Q: The target is a PRC-barrel domain containing protein from Halobacteria: MPRDFMAEDRGKDVLTADGNMVGTIEDIKGSNAHVKPESSLNQSIRSKLGWTSDSEDVYELNHSEVSQISDDEVHIKRNP

The starting binder is an antibody Fv: VH: EVTLKESGPALVKPTQTLTLTCTFSGFSLSEDGVYAGWIRQPPGKALEWLANIYNSNDKRYNPSLKNRLTISKDTSKNQVVLTMTNMDPVDTATYYCARIYDGRMDVWGQGTMVTVSS VL: DIQMTQSPSSLSASVGDRVTITCLASEDIYRQLAWYQQKPGKAPKLLIYAAKNLQSGVPSRFSGSGSGTDYTLTISSLQPEDFATYYCQQKYGGIRTFGGGTKVEIK

Structure prediction before any mutation:
Amino acid sequence: MPRDFMAEDRGKDVLTADGNMVGTIEDIKGSNAHVKPESSLNQSIRSKLGWTSDSEDVYELNHSEVSQISDDEVHIKRNP
Amino acid sequence: EVTLKESGPALVKPTQTLTLTCTFSGFSLSEDGVYAGWIRQPPGKALEWLANIYNSNDKRYNPSLKNRLTISKDTSKNQVVLTMTNMDPVDTATYYCARIYDGRMDVWGQGTMVTVSS
Amino acid sequence: DIQMTQSPSSLSASVGDRVTITCLASEDIYRQLAWYQQKPGKAPKLLIYAAKNLQSGVPSRFSGSGSGTDYTLTISSLQPEDFATYYCQQKYGGIRTFGGGTKVEIK
Repeated sequence: MPRDFMAEDRGKDVLTADGNMVGTIEDIKGSNAHVKPESSLNQSIRSKLGWTSDSEDVYELNHSEVSQISDDEVHIKRNP
Repeated sequence: EVTLKESGPALVKPTQTLTLTCTFSGFSLSEDGVYAGWIRQPPGKALEWLANIYNSNDKRYNPSLKNRLTISKDTSKNQVVLTMTNMDPVDTATYYCARIYDGRMDVWGQGTMVTVSS
Repeated sequence: DIQMTQSPSSLSASVGDRVTITCLASEDIYRQLAWYQQKPGKAPKLLIYAAKNLQSGVPSRFSGSGSGTDYTLTISSLQPEDFATYYCQQKYGGIRTFGGGTKVEIK
């Protein structure tokens, strides 16, 4: 299991298992991160990630979805 | 050992399209956590980022040049290609490709000088 | 778009001097900043990533610091091989921007 999220993880790129840059960590809330989706993100990918809500600019990323947290990037297990 | 080599024309006329190829050796573009980018540097001036291409084939471009740039890759040939349209003398620069590993531009090619003139 | 203002544009220093180079971002970049060294006729070389982490093989006299909008590269004791131009690069949000560069010359 990767380490818990820390405040210093804000601003890191979020990459899918197949290496798609899908968003940026905007904030850390408990065991979750809040991710701002990349503005040019394909609608099909957004739908598969569940990032399609009309009322939300940011979305939760649960720690259980994370495969690695590096100094520059957060890698997730999903491959949308 | 990982090396990158840029190839393409040394001279391009104004309005023509530039195509540059970066060939990776000693490392595969299909490996996890690896992607690539292009950077240029006009003589005596600062570095300017042009584009990245991610492993998933997703792309990012310098916003000031977005309408002129196309980046692509051929993983089977271990190559990344940059195309820049409507070249102008101000685009004269050394063009570099770089490997990006875990967000870091950790290996660069030696660069190729492209001159744009009549 | 995030602008990077790097200062000074050039400096002269003696071997053994402590050298400090600064980059200011136009907005918070959350330590998503790297430092590169470039010698004449050569490609840039990565020195520091994520604002403070030393790249493998880089001498410990190089260090990075900063947060928010203000970032600093320090060379604690300048060596003859450190004459070069130094660039910061921000990468927040997937767009990369270099600073204008700092040329370090021997006095």

Where do they meet?

A: All structures and binding outcomes here are model predictions, not measurements. Numbering is sequential along each chain. Heavy-chain CDR-H2 lies along the target's D18 to M21 loop, while heavy-chain Y35 and G103 hydrogen-bond to target E73. The light chain covers target R10 to D13, T24, D71 and D72.

Q: What does light-chain A50R do?

A: Predicted affinity decreases. This CDR-L2 alanine rests against target D71. Arginine adds a hydrogen bond to that residue's backbone but brings its positive charge near target K12, which may outweigh the gain.

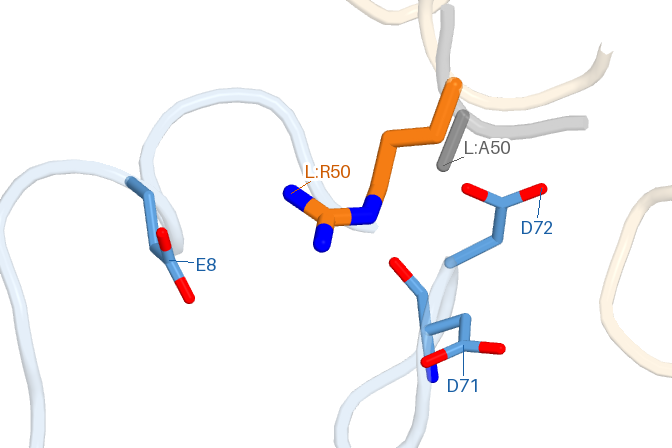
Light-chain A50R beside target E8, D71 and D72, with the old side chain gray, the new one orange and target residues blue. In every panel, a dashed line is a polar contact in that particular model; the text counts only contacts that most of the models share.

Q: And heavy-chain Y54W with N55P?

A: Computed binding goes down sharply. In CDR-H2, Y54 lies against target M21 and N55 grazes target D18 and G19. The variant cannot be placed reliably, so contacts offer no explanation, though a larger ring or proline's constrained backbone could distort the loop.

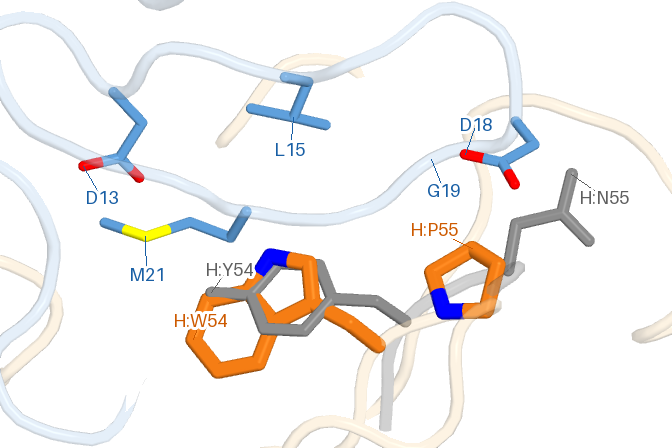
Heavy-chain Y54W and N55P with target D18, G19 and M21.

Q: What about heavy-chain S56I with D102T?

A: The modelled interface deteriorates greatly. S56 in CDR-H2 hydrogen-bonds to the backbone of target D18, G19 and N20, while D102 in CDR-H3 bonds to target S70. Isoleucine keeps no lasting contact, and threonine only brushes target D72 and E73. Either loss could be responsible.

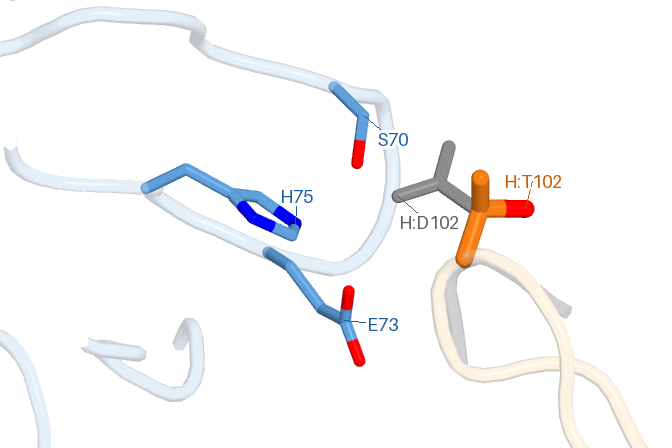
Heavy-chain D102T with target S70, E73 and H75.

Q: How does heavy-chain G33F fare?

A: It is predicted to improve binding and becomes the baseline, the design that later rounds build on. This CDR-H1 glycine has no stable contact, whereas phenylalanine lies against target Q68 and H75, probably covering unused surface. Heavy-chain Y54 also gains contact with target L15, and heavy-chain S56 engages target G19 and N20 more closely.

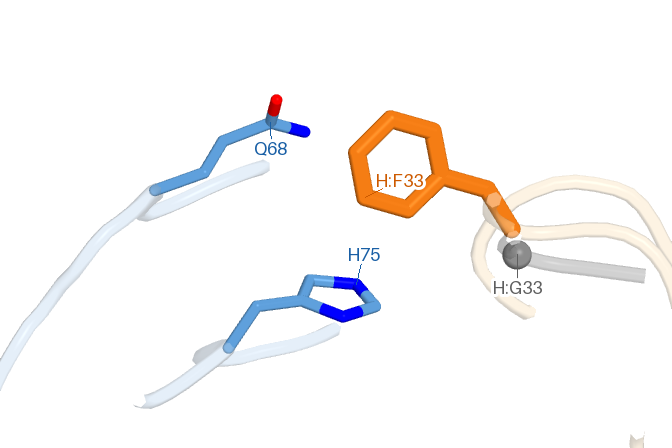
Heavy-chain G33F with target Q68 and H75.

Q: What happens with heavy-chain S56D and D102S?

A: The variant is less likely to bind, by the model, and sits differently on the target. Aspartate loses serine's hold on the target loop, perhaps repelled by target D18. Position 102 trades hydrogen bonds to target S70 and H75 for glancing contacts.

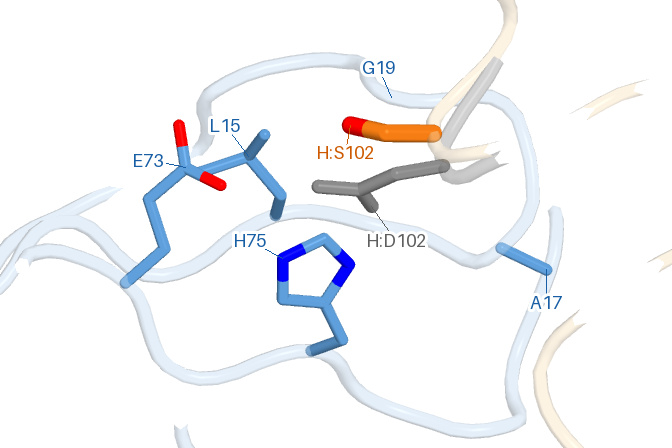
Heavy-chain D102S with target L15, E73 and H75, the old binder laid onto the new pose.

Q: And heavy-chain S56E with light-chain R96W?

A: Predicted affinity decreases steeply. Glutamate replaces a serine bonded closely to the target loop, while R96 in CDR-L3 has no consistent target contact to lose. With no dependable pose for the variant, the cause stays uncertain.

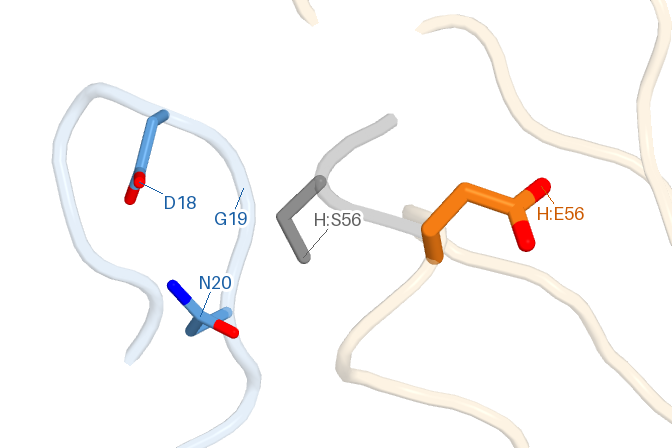
Heavy-chain S56E with target D18, G19 and N20, the variant laid onto the earlier design's pose.

Q: What of heavy-chain S56H with light-chain R31K?

A: This pair is predicted to impair binding. Histidine hydrogen-bonds to target D18 but loses serine's backbone bonds, and heavy-chain Y35 loses its bond to target E73, suggesting that the ring shifts the fit. In CDR-L1, lysine gives up only a faint contact with target E8.

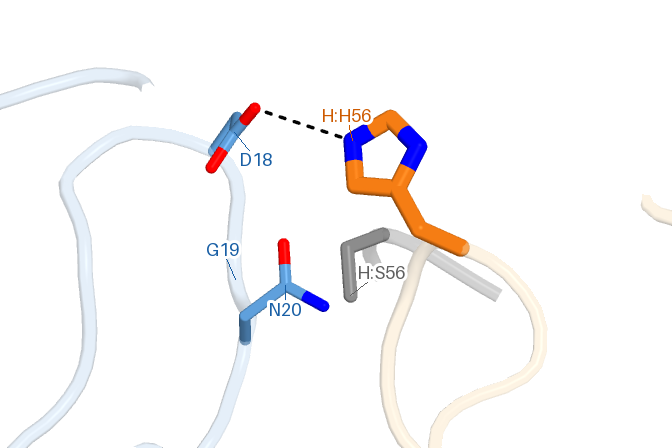
Heavy-chain S56H with target D18, G19 and N20.

Q: How about heavy-chain F33D with light-chain Q32N?

A: The modelled interface deteriorates markedly. Aspartate forfeits the ring's packing against target Q68 and H75. In CDR-L1, the shorter asparagine bonds to the backbone of target R10 instead of resting on G11 and K12. Lost packing at either position may contribute.

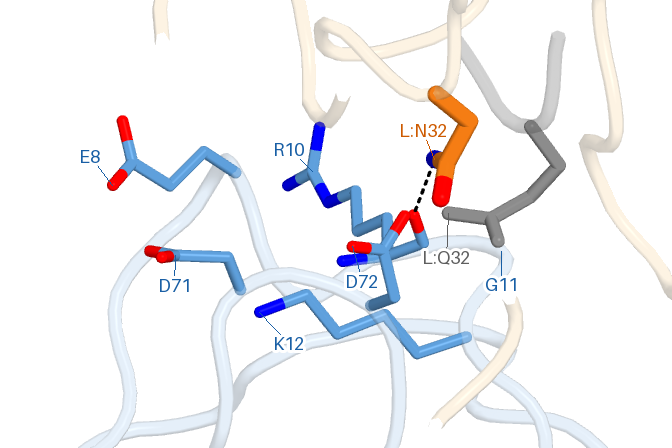
Light-chain Q32N with target R10, G11 and K12.

Q: What does heavy-chain S56Y do alone?

A: By the model, it is far less likely to bind. Tyrosine leans on target D18 without serine's hydrogen bonds, and heavy-chain Y35 again loses its bond to target E73. Heavy-chain N55 gains bonds to the target backbone, apparently too little compensation. The site seems too tight for a ring.

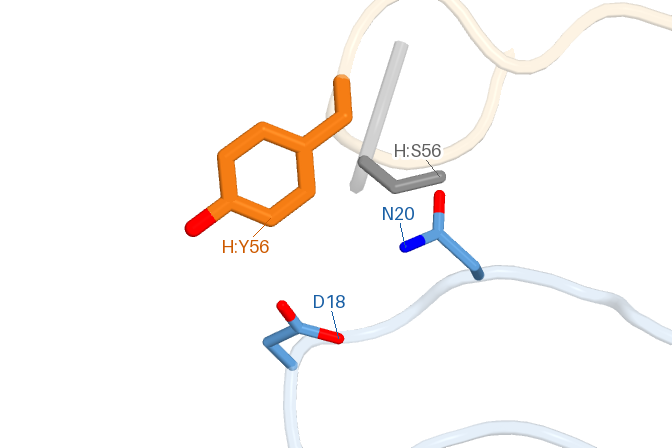
Heavy-chain S56Y with target D18 and N20, the old binder laid onto the new pose.

Q: And heavy-chain S56R with light-chain G94F?

A: Computed binding goes down a long way. Arginine displaces the hydrogen-bonding serine, and phenylalanine adds bulk where the CDR-L3 glycine skims target D13 and M21. Crowding is plausible, but there is no trustworthy pose to confirm it.

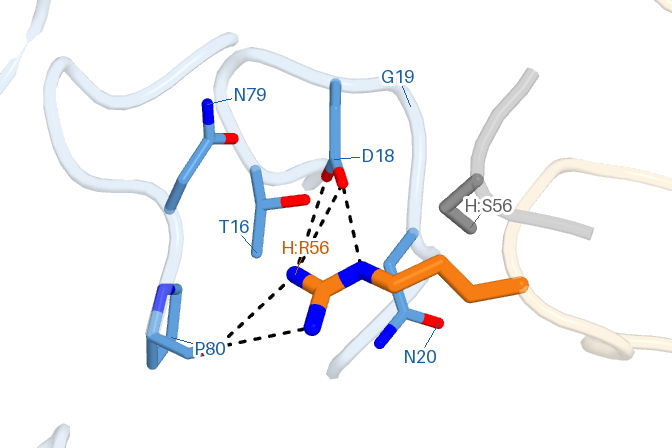
Heavy-chain S56R with target D18, G19 and N20.

Q: What comes of heavy-chain N55L with D58Q?

A: Predicted affinity increases, and both replacements join F33 in the baseline. Leucine settles against target G19, which asparagine only grazes. Glutamine keeps aspartate's bond to the backbone of target M21 and adds packing against N20 and M21, although heavy-chain R60 loses its hold on that methionine. Closer packing along the loop may explain the gain, but neither replacement can be credited alone.

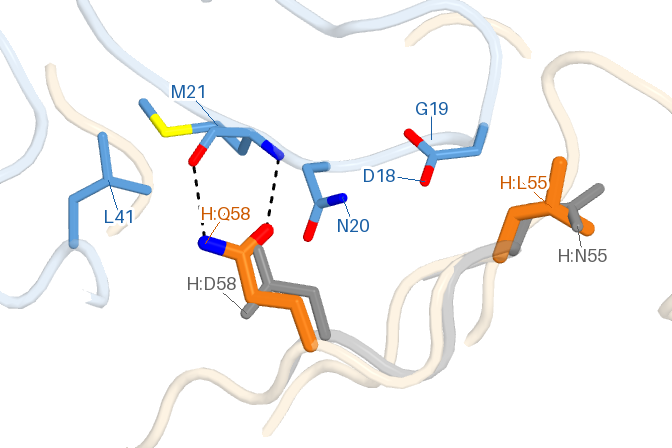
Heavy-chain N55L and D58Q with target G19, N20 and M21.

Q: How does the round with heavy-chain R60I and light-chain Y92L go?

A: The modelled interface improves, so both enter the baseline. In CDR-H2, isoleucine exchanges a salt bridge with target E38 for packing against M21 and E38. In CDR-L3, leucine keeps tyrosine's contact with target G11 but not T24. Exposed salt bridges often contribute little, so nonpolar packing may be worth more here, though either replacement could supply the benefit.

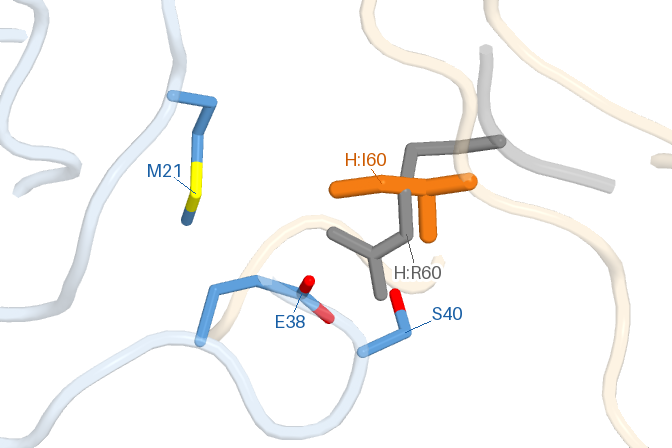
Heavy-chain R60I with target M21, E38 and S40.

Q: What about heavy-chain Y35K with D102Q?

A: Together they are predicted to impair binding severely. In CDR-H1, lysine turns tyrosine's hydrogen bond with target E73 into a salt bridge, but glutamine loses aspartate's bonds to target S70 and H75. Heavy-chain L55 also leaves target G19, and heavy-chain S56 loses its backbone bond to target D18. The new charge pair seems unable to offset these losses.

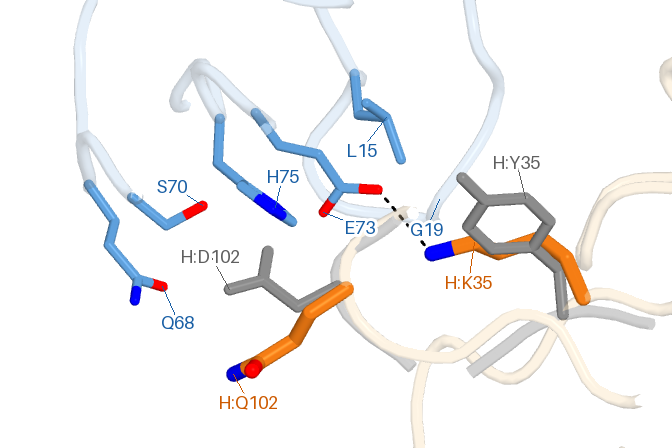
Heavy-chain Y35K and D102Q with target S70, E73 and H75.

Q: And light-chain L92I?

A: Computed binding is about level, so the baseline keeps leucine. Both isomers rest against target G11, and a new hydrogen bond from the light-chain G94 backbone to target D13 brings no evident advantage.

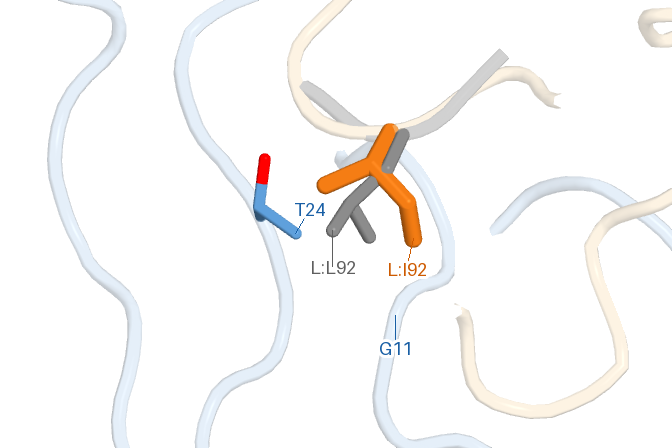
Light-chain L92I with target G11 and T24.

Q: What does heavy-chain S56E do by itself?

A: Predicted affinity decreases. Serine's bonds to target D18, G19 and N20 disappear, and glutamate finds no lasting partner, perhaps because it is too long and shares the charge of D18. New bonds from heavy-chain L55 and Q58 to target N20 and E38, respectively, do not appear to compensate.

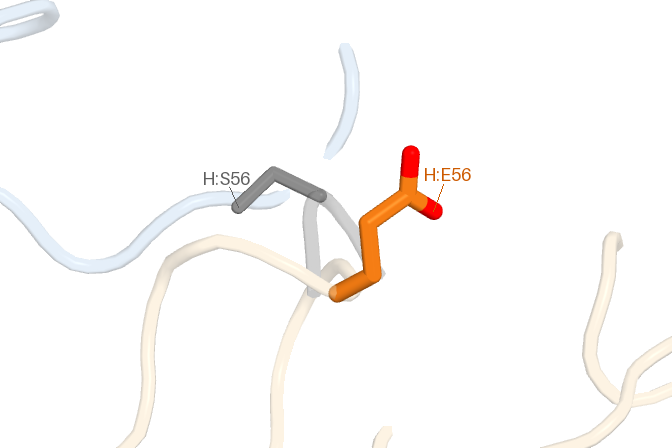
Heavy-chain S56E, the old binder laid onto the new pose, with no target residue close enough to draw.

Q: How does heavy-chain Q58Y fare?

A: It is about as likely to bind, by the model, and glutamine stays. Tyrosine gives up the bond to the backbone of target M21 but packs more widely, bonding to target E38 and the backbone of L41. Meanwhile, heavy-chain S56 loses its bonds to target G19 and N20, so gains and losses may cancel.

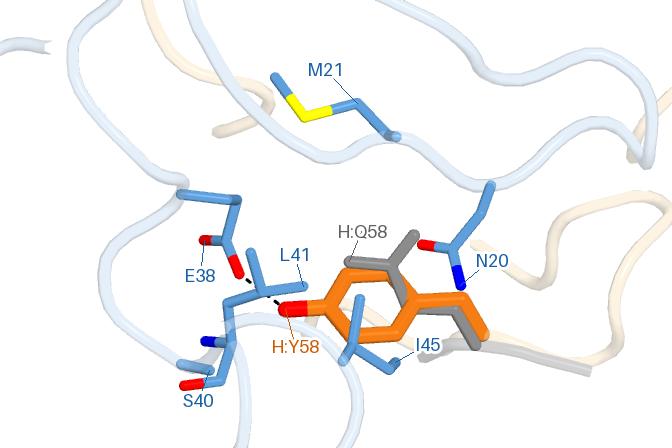
Heavy-chain Q58Y with target N20, M21, E38 and L41.

Q: Which design comes out best overall?

A: The one with heavy-chain G33F, N55L, D58Q and R60I plus light-chain Y92L has a confidently modelled interface and far better predicted binding than the start: VH: EVTLKESGPALVKPTQTLTLTCTFSGFSLSEDFVYAGWIRQPPGKALEWLANIYLSNQKIYNPSLKNRLTISKDTSKNQVVLTMTNMDPVDTATYYCARIYDGRMDVWGQGTMVTVSS VL: DIQMTQSPSSLSASVGDRVTITCLASEDIYRQLAWYQQKPGKAPKLLIYAAKNLQSGVPSRFSGSGSGTDYTLTISSLQPEDFATYYCQQKLGGIRTFGGGTKVEIK

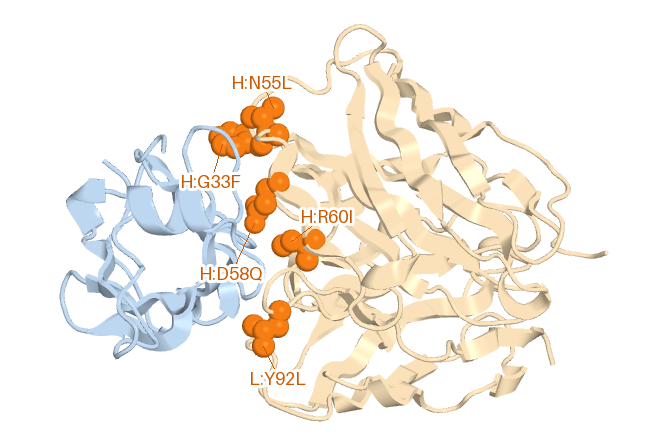
The final complex, with the target pale blue, the binder pale orange and side chains that differ from the start as orange spheres.

Q: So what does this target want from a binder?

A: The predictions favor close packing around a preserved set of hydrogen bonds. On the heavy chain, that means phenylalanine at 33 against target H75, with Y54, L55, glutamine or tyrosine at 58, and I60 along target G19 to M21. They favor a small serine at heavy-chain 56, bonded to that loop, and keeping heavy-chain Y35 and D102 as polar partners for target E73, S70 and H75, although those two change only in paired replacements.

On the light chain, leucine or isoleucine serves at 92, and alanine is preferred to arginine at 50. Light-chain Y30 and Q32 cover target R10 to K12, and light-chain K91 forms a salt bridge with target D13.

The predictions argue against bulk or charge at heavy-chain 56, where every variant tried fares worse, and against added positive charge near target K12. They also discourage gaining a salt bridge at the expense of existing hydrogen bonds and packing.